# Side-chain swaps in a nanobody against a DUF6883 protein

The target was a DUF6883 domain-containing protein from Pseudomonadota.

Target sequence: MMPLQAVGMGHRPSAIYLPECDRLHIERAKIVDYLLSDGNGRGKAGFFRRLGFHSDRWEELADALRHQASSNPVCSQFDSPYGTRYVVEGSLLSPDGRWPPARIATVWLLESATSQRPRLITAFPA

Starting nanobody, numbered sequentially: EVQLVESGGGLVQPGGSLTLSCAASGFSFEFWYMAWYRQAPGKKRELVAGISSDDDTNYMDSVKGRFTISRDNAKNSVYLQMNSLRAEDTAVYYCARHYSGGGGVIFGVGSWGQGTLVTVSS

Co-folded model of the target and the binder:
Amino acid sequence: MMPLQAVGMGHRPSAIYLPECDRLHIERAKIVDYLLSDGNGRGKAGFFRRLGFHSDRWEELADALRHQASSNPVCSQFDSPYGTRYVVEGSLLSPDGRWPPARIATVWLLESATSQRPRLITAFPA
Amino acid sequence: EVQLVESGGGLVQPGGSLTLSCAASGFSFEFWYMAWYRQAPGKKRELVAGISSDDDTNYMDSVKGRFTISRDNAKNSVYLQMNSLRAEDTAVYYCARHYSGGGGVIFGVGSWGQGTLVTVSS
């Protein structure tokens, strides 16, 4: 059996977007206590702060992450007993105004039959 | 383009040692969970060792104490030091980068290398 190869990575899927992508759920704690926290997200907090994001204005990162996830197709999808995880890769528009924008991966969970909105699990540089 | 290029495989006697290397490019290596898998002929590919972006490591039971995974973010490289090699370690070894959900939880391979062959035989 030959191993699977990732080509750009693997199959080019049809352009499929996150379900309910206009209602993506991001908890404040995910931004403030994880993505922008030095203790929990080693290196990630520095990355997002260099782009101009700050915990005092956490909604700016939340909005940028929602925009990234709704403006790009799902690149990978993984099923589990807890639901489906979706990965979206694409540009993150940022307060520092850089061009080209930094490219990130965002990971979203749509829990089994009990949830209608994908919830942000993590984000990191692609 | 994401590339993972393994090297360091070869023929070694039982009890010997090898170091595998994986050179990574085309992505922000330091933020990714990296892993080594192996596949012997006719068998399923299996996770051997993994290392998180925070340097937390995990190993399959049969290699604990003999294999060590490490990473060097300055060189965009991940390594597998294999000691006390046994015939059952014979396999093609693959470098992989994983999607993770934080807290060291992984849920899928994002990319594979081409593999490097390790043969343990007298």

All structures and outcomes here were computed with a model, and none was measured.

## Design 1: F107Y

Binder Phe107, in CDR3, lay against target Phe78, Arg85, Val87 and Val107. Carrying F107Y, the binder was predicted to attach less firmly, and the start remained the working design. No reliable pose emerged, but the added hydroxyl probably suited this largely nonpolar patch poorly.

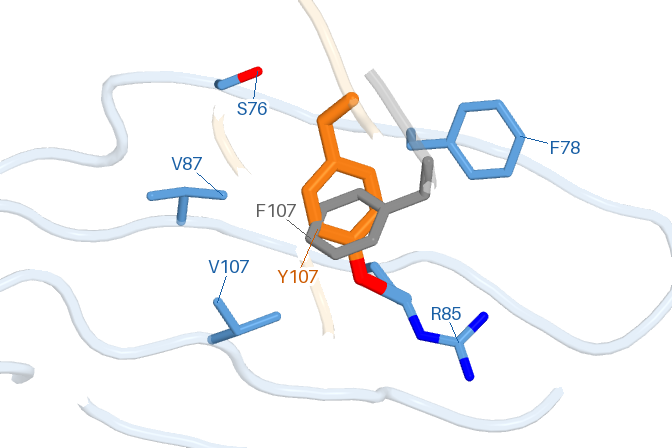
F107Y beside target Ser76, Phe78, Arg85, Val87 and Val107, with the old side chain gray, the new one orange and target residues blue. Only one of the repeated predictions is pictured each time, with dashes for its possible hydrogen bonds; only those that persist from model to model count as bonds in the text.

## Design 2: V109A

Binder Val109, in CDR3, grazed target Phe78. Predicted binding with V109A held, and the swap was not kept. Alanine made no lasting contact, and the pose shifted: binder Leu47 and Asn58 reached target Leu4, Asn58 hydrogen-bonded to the target Met2 backbone, and binder Tyr99 left target Phe78. The gains and the loss may have cancelled.

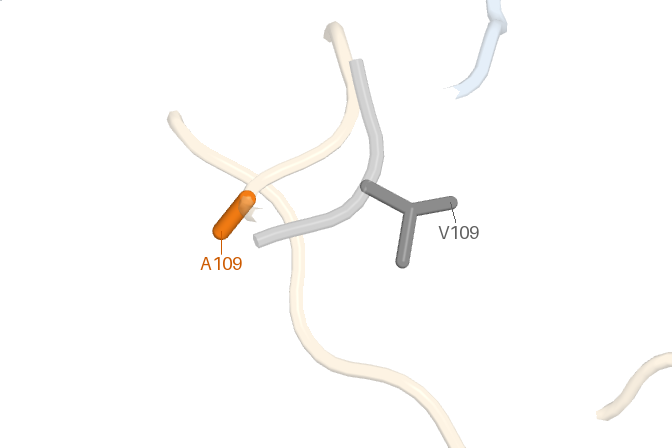
V109A, with the old binder laid onto the new pose.

## Design 3: F31Q

Binder Phe31, in CDR1, rested on target Gly43, Lys44 and Pro125. For F31Q, the computed binding verdict was strongly unfavorable, and the swap was dropped. The model could not place the binder with confidence. A flexible amide was probably a poor substitute for a flat, nonpolar ring against backbone, proline and the lysine's carbon chain.

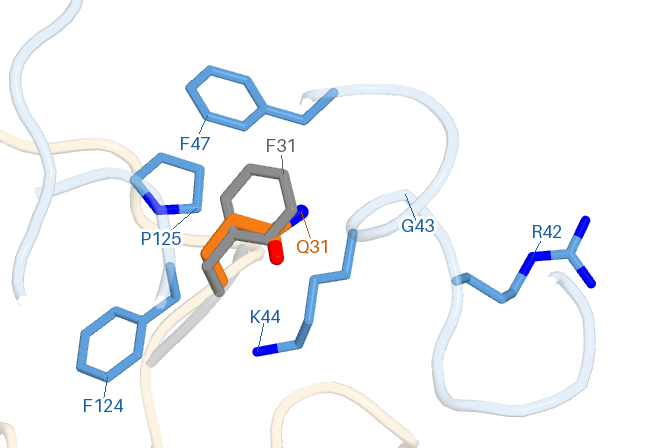
F31Q with target Gly43, Lys44, Phe124 and Pro125.

## Design 4: G110L

Binder Gly110, in CDR3, had no stable contact with the target. When G110L was introduced into the working design, predicted binding declined sharply, so glycine stayed. There was no dependable pose, and contacts did not explain the loss. Leucine may have been too bulky for this part of the loop.

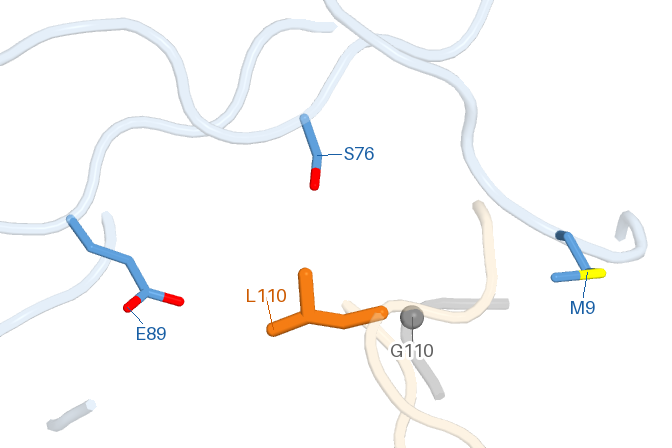
G110L near target Met9, Ser76 and Glu89.

## Design 5: F31M/R97K/G108Q

Binder Phe31 sat on target Gly43, Lys44 and Pro125, while in CDR3, Arg97 brushed target Glu89 and Gly108 brushed target Phe78. The modelled interface with F31M/R97K/G108Q was much worse than that of the working design, and the swaps were discarded. The pose was uncertain. Losing the phenyl ring was a plausible cause, given F31Q, but the three effects could not be separated.

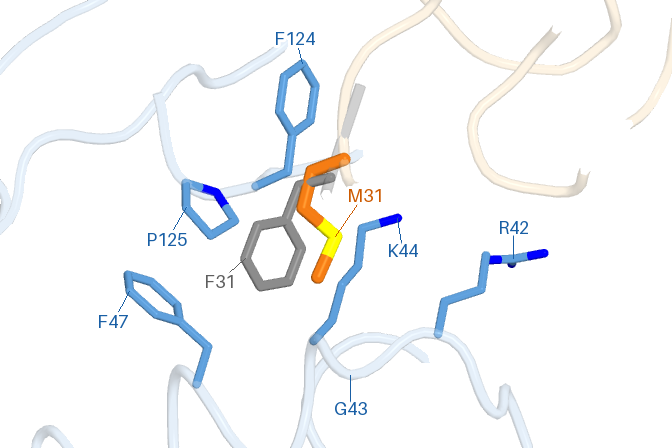
F31M with target Gly43, Lys44, Phe124 and Pro125.

## Design 6: R97Y/G102M

In CDR3, Arg97 lightly touched target Glu89, as Gly102 did target Tyr34. Carrying R97Y/G102M, the binder was expected to attach less firmly, and neither swap was kept. No trustworthy pose was found. Either removing a positive charge near the glutamate or crowding the glycine-rich loop could have been responsible.

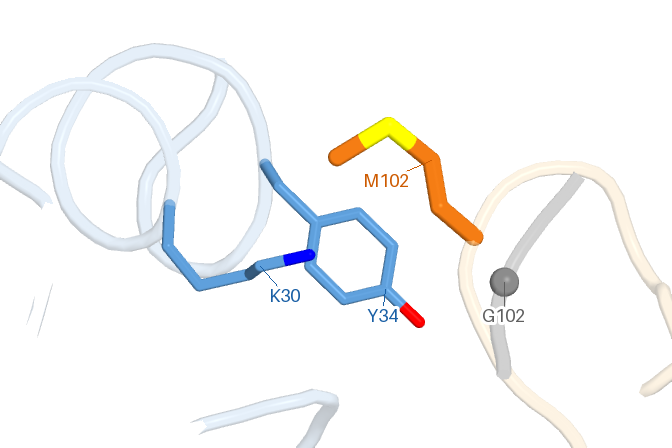
G102M near target Lys30 and Tyr34.

## Design 7: F31H

Binder Phe31 covered target Gly43, Lys44 and Pro125. Modelled binding with F31H worsened greatly, and phenylalanine stayed. The binder found no convincing placement. Histidine is aromatic but smaller and more polar, which suggested that this site needed a hydrophobic face as well as a flat one.

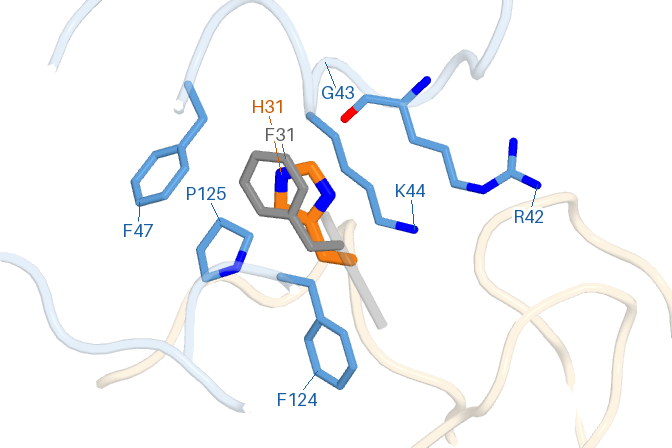
F31H with target Gly43, Lys44, Phe124 and Pro125.

## Design 8: D54E/F107Q/G110L

Binder Asp54, in CDR2, leaned on target Arg42, binder Phe107 occupied the patch around target Phe78, and binder Gly110 had no steady partner. For D54E/F107Q/G110L, the predicted verdict was heavily unfavorable, and the set was dropped. No pose was reliable. G110L alone had already caused a large loss, and a polar glutamine on the nonpolar patch may have contributed.

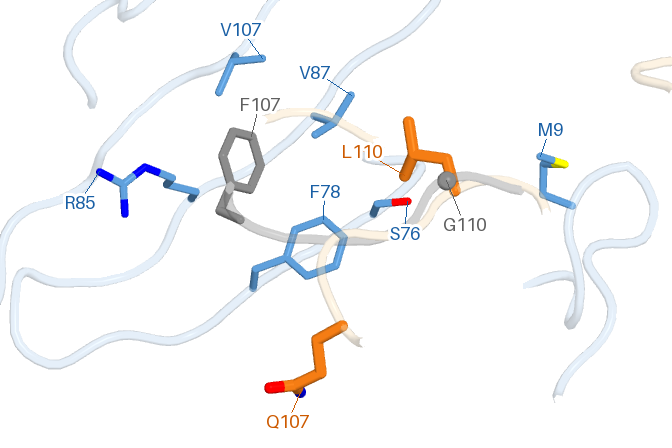
F107Q and G110L laid onto the earlier design's pose, with target Met9, Ser76, Phe78, Arg85 and Val87.

## Design 9: S111G

Binder Ser111, in CDR3, made no persistent target contact. When S111G was introduced, computed binding held steady, and the working design was left unchanged. Glycine also found no partner, although binder Asp54 gained a backbone hydrogen bond to target Arg42. The serine side chain seemed to matter little.

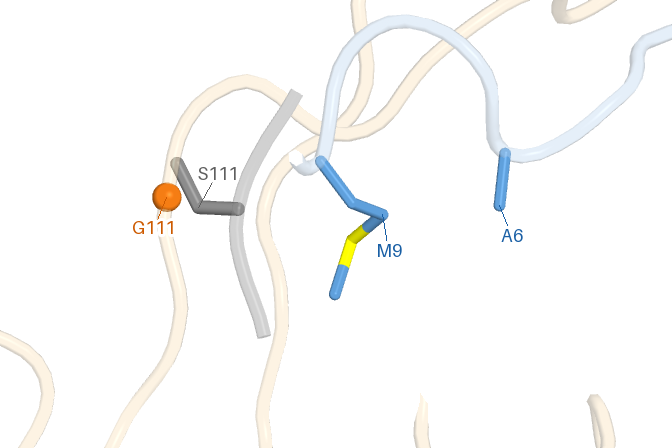
S111G near target Ala6 and Met9.

## Design 10: D54E/N58T

In CDR2, Asp54 lay against target Arg42, and Asn58 had no regular contact. The modelled interface with D54E/N58T was better, and this became the working design. Binder Glu54 still rested on the arginine, and Thr58 stayed free, so the contacts did not explain the gain. The longer acid may have met the positive charge more comfortably, but neither swap was tested alone.

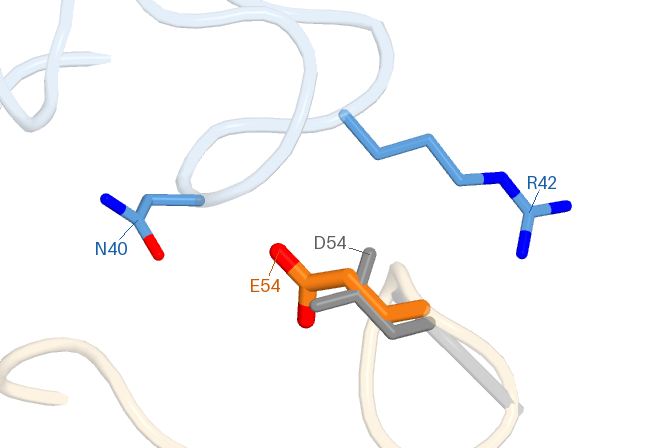
D54E with target Asn40 and Arg42.

## Design 11: S28A/F107V/G110A

Binder Ser28, in CDR1, touched target Pro125 and hydrogen-bonded to the target Ala126 backbone through both its backbone and its side chain. Binder Phe107 sat on target Phe78, Arg85, Val87 and Val107, while binder Gly110 had no stable contact. Carrying S28A/F107V/G110A, the binder was predicted to attach more firmly, and all three swaps were kept.

Binder Ala28 lost only the side-chain bond, and Ala110 remained unengaged. Binder Val107 lay against target Ser76, Gln77, Phe78 and Val87. Binder Tyr99 traded target Phe78 for Cys75, and binder Gly101 gained a backbone hydrogen bond to target Arg85. A compact nonpolar residue at 107 may have let CDR3 settle along the target strands, though the credit belonged to the set.

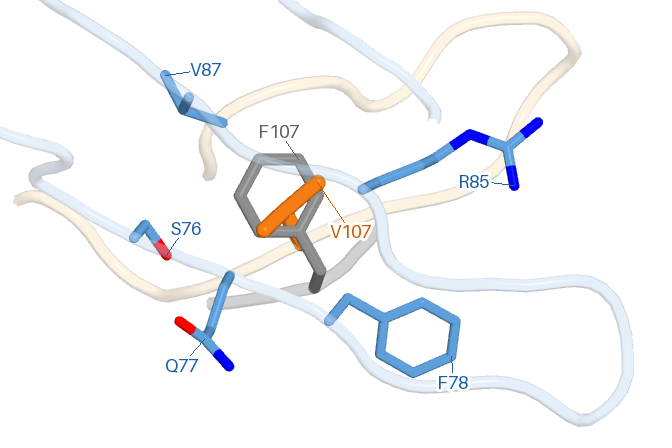
F107V with target Ser76, Gln77, Phe78, Arg85 and Val87, the old binder laid onto the new pose.

## Design 12: S100G

Binder Ser100, in CDR3, rested against target Phe124. Predicted binding with S100G held, and serine was retained. Glycine only skimmed target Val107, Thr122 and Phe124, which suggested that the serine's packing contributed little.

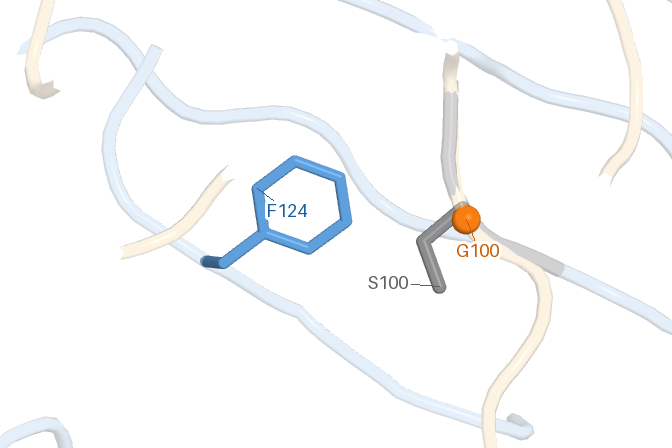
S100G beside target Phe124.

## Design 13: I106P

Binder Ile106, in CDR3, made glancing contact with target Phe78. For I106P, the computed binding verdict was favorable, and the swap joined the working design. Proline had no lasting contact itself, but binder Gly108 gained a backbone hydrogen bond to target Ser76. Proline restricts the backbone and probably steadied a loop shape that fitted the target strand.

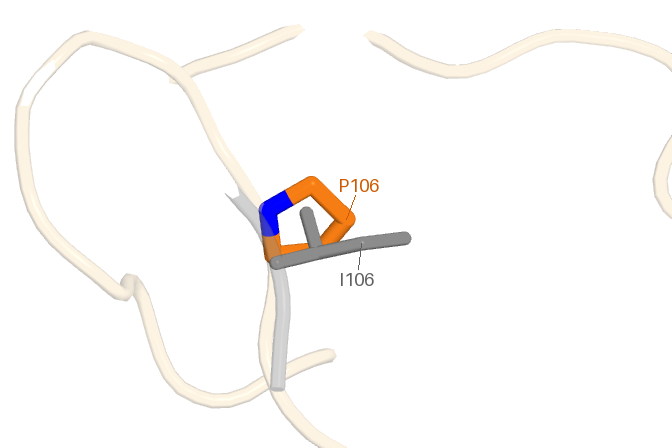
I106P in the binder.

## Design 14: S53D/D55G/S100P

In CDR2, Ser53 grazed target Arg42, and Asp55 formed a salt bridge with it. Binder Ser100 lay on target Phe124. When S53D/D55G/S100P was introduced, predicted binding declined steeply, and the set was rejected.

The pose shifted. Binder Asp53 just reached target Lys44, binder Gly55 lost the salt bridge, and binder Pro100 still met target Phe124. Binder Tyr99 moved from target Cys75 back to Phe78, while binder Gly101 and Val107 lost target Arg85 and Ser76, respectively. The missing charge pair or a proline-distorted CDR3 could each have been the cause.

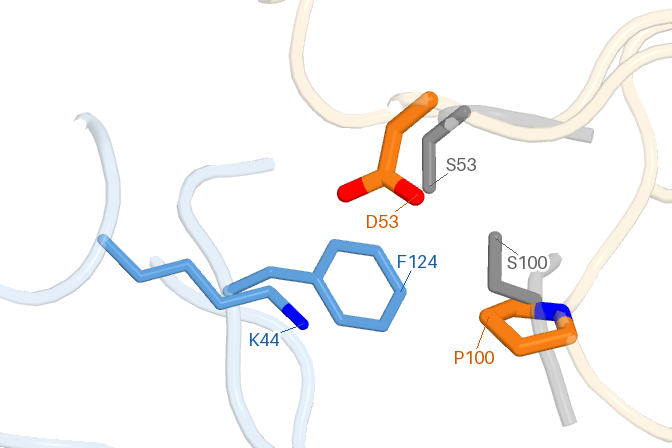
S100P and S53D with target Lys44 and Phe124.

## Design 15: E30R/S53D/V105I

Binder Glu30 in CDR1 and Val105 in CDR3 had no steady partners, and binder Ser53 brushed target Arg42. The modelled interface with E30R/S53D/V105I was better than that of the working design, and all three swaps were adopted.

Binder Arg30 hydrogen-bonded to the target Arg42 backbone. Binder Asp53 lightly touched target Arg42 and Lys44, as binder Ile105 did target Arg85, while binder Ala28 lost its backbone bond to target Ala126. Arginine's reach and an acid near two basic residues may both have helped, but no swap was isolated. S53D now seemed an unlikely sole cause of the loss in design 14.

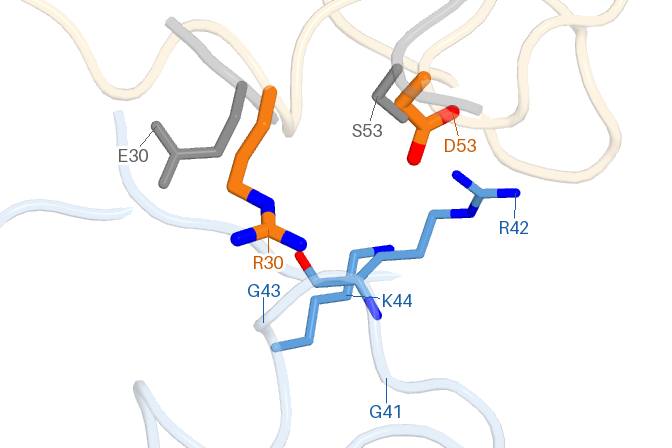
E30R and S53D with target Gly41, Arg42, Gly43 and Lys44.

## Design 16: V109P

Binder Val109 by now had no stable target contact. Carrying V109P, the binder was expected to attach about as firmly, and the swap was not kept. Proline likewise found no partner, and binder Ile105 settled against target Arg85 without evident benefit. As with V109A, the position seemed tolerant.

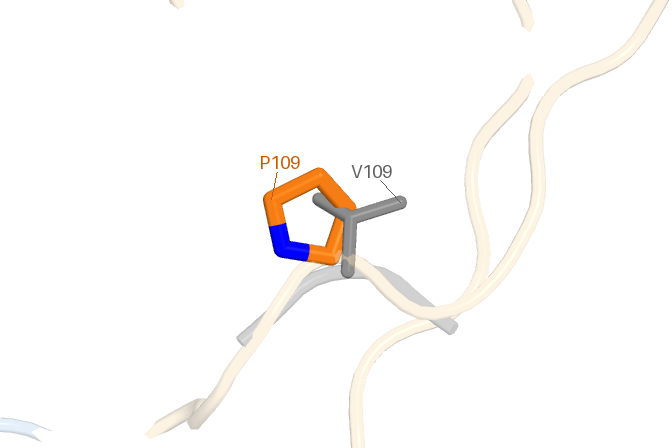
V109P in the binder.

## The final design

Design 15 was the best overall, carrying S28A/E30R/S53D/D54E/N58T/V105I/I106P/F107V/G110A. Its predicted binding was far better than that of the start, and its interface was modelled with confidence.

Final sequence: EVQLVESGGGLVQPGGSLTLSCAASGFAFRFWYMAWYRQAPGKKRELVAGISDEDDTTYMDSVKGRFTISRDNAKNSVYLQMNSLRAEDTAVYYCARHYSGGGGIPVGVASWGQGTLVTVSS

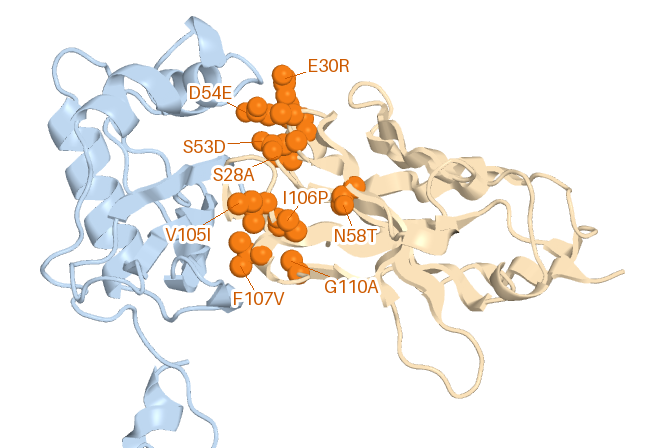
The final complex, with the target pale blue, the binder pale orange and side chains that differ from the start as orange spheres.

## What the predictions favored

In CDR1, the predictions favored phenylalanine at 31, lying on target Gly43, Lys44, Phe124 and Pro125. Binder Trp32 rested on target Phe124 and Ala126 and hydrogen-bonded to the Pro125 backbone. In CDR3, Tyr99 spanned target Cys75, Ser76, Val87 and Ala105 and hydrogen-bonded to Glu89. These two binder residues were never swapped, so their importance was inferred from contacts alone.

Along the target strands, the favored CDR3 had proline at 106, backbone hydrogen bonds from Gly101 and Gly108, and a nonpolar residue at 107. Near target Arg42 and Lys44, the favored binder offered acidic CDR2 residues and a long hydrogen-bond donor at 30, although its Asp55 salt bridge was not among the final contacts. Only I106P was shown to help on its own.

The binder changes to avoid were polar residues at 31, tyrosine and possibly other polar groups at 107, and leucine's bulk at 110, where alanine was accommodated. Swaps at binder 55, 97, 102 and 108, and proline at 100, appeared only in combinations predicted to bind worse, so they remained suspect without being individually to blame.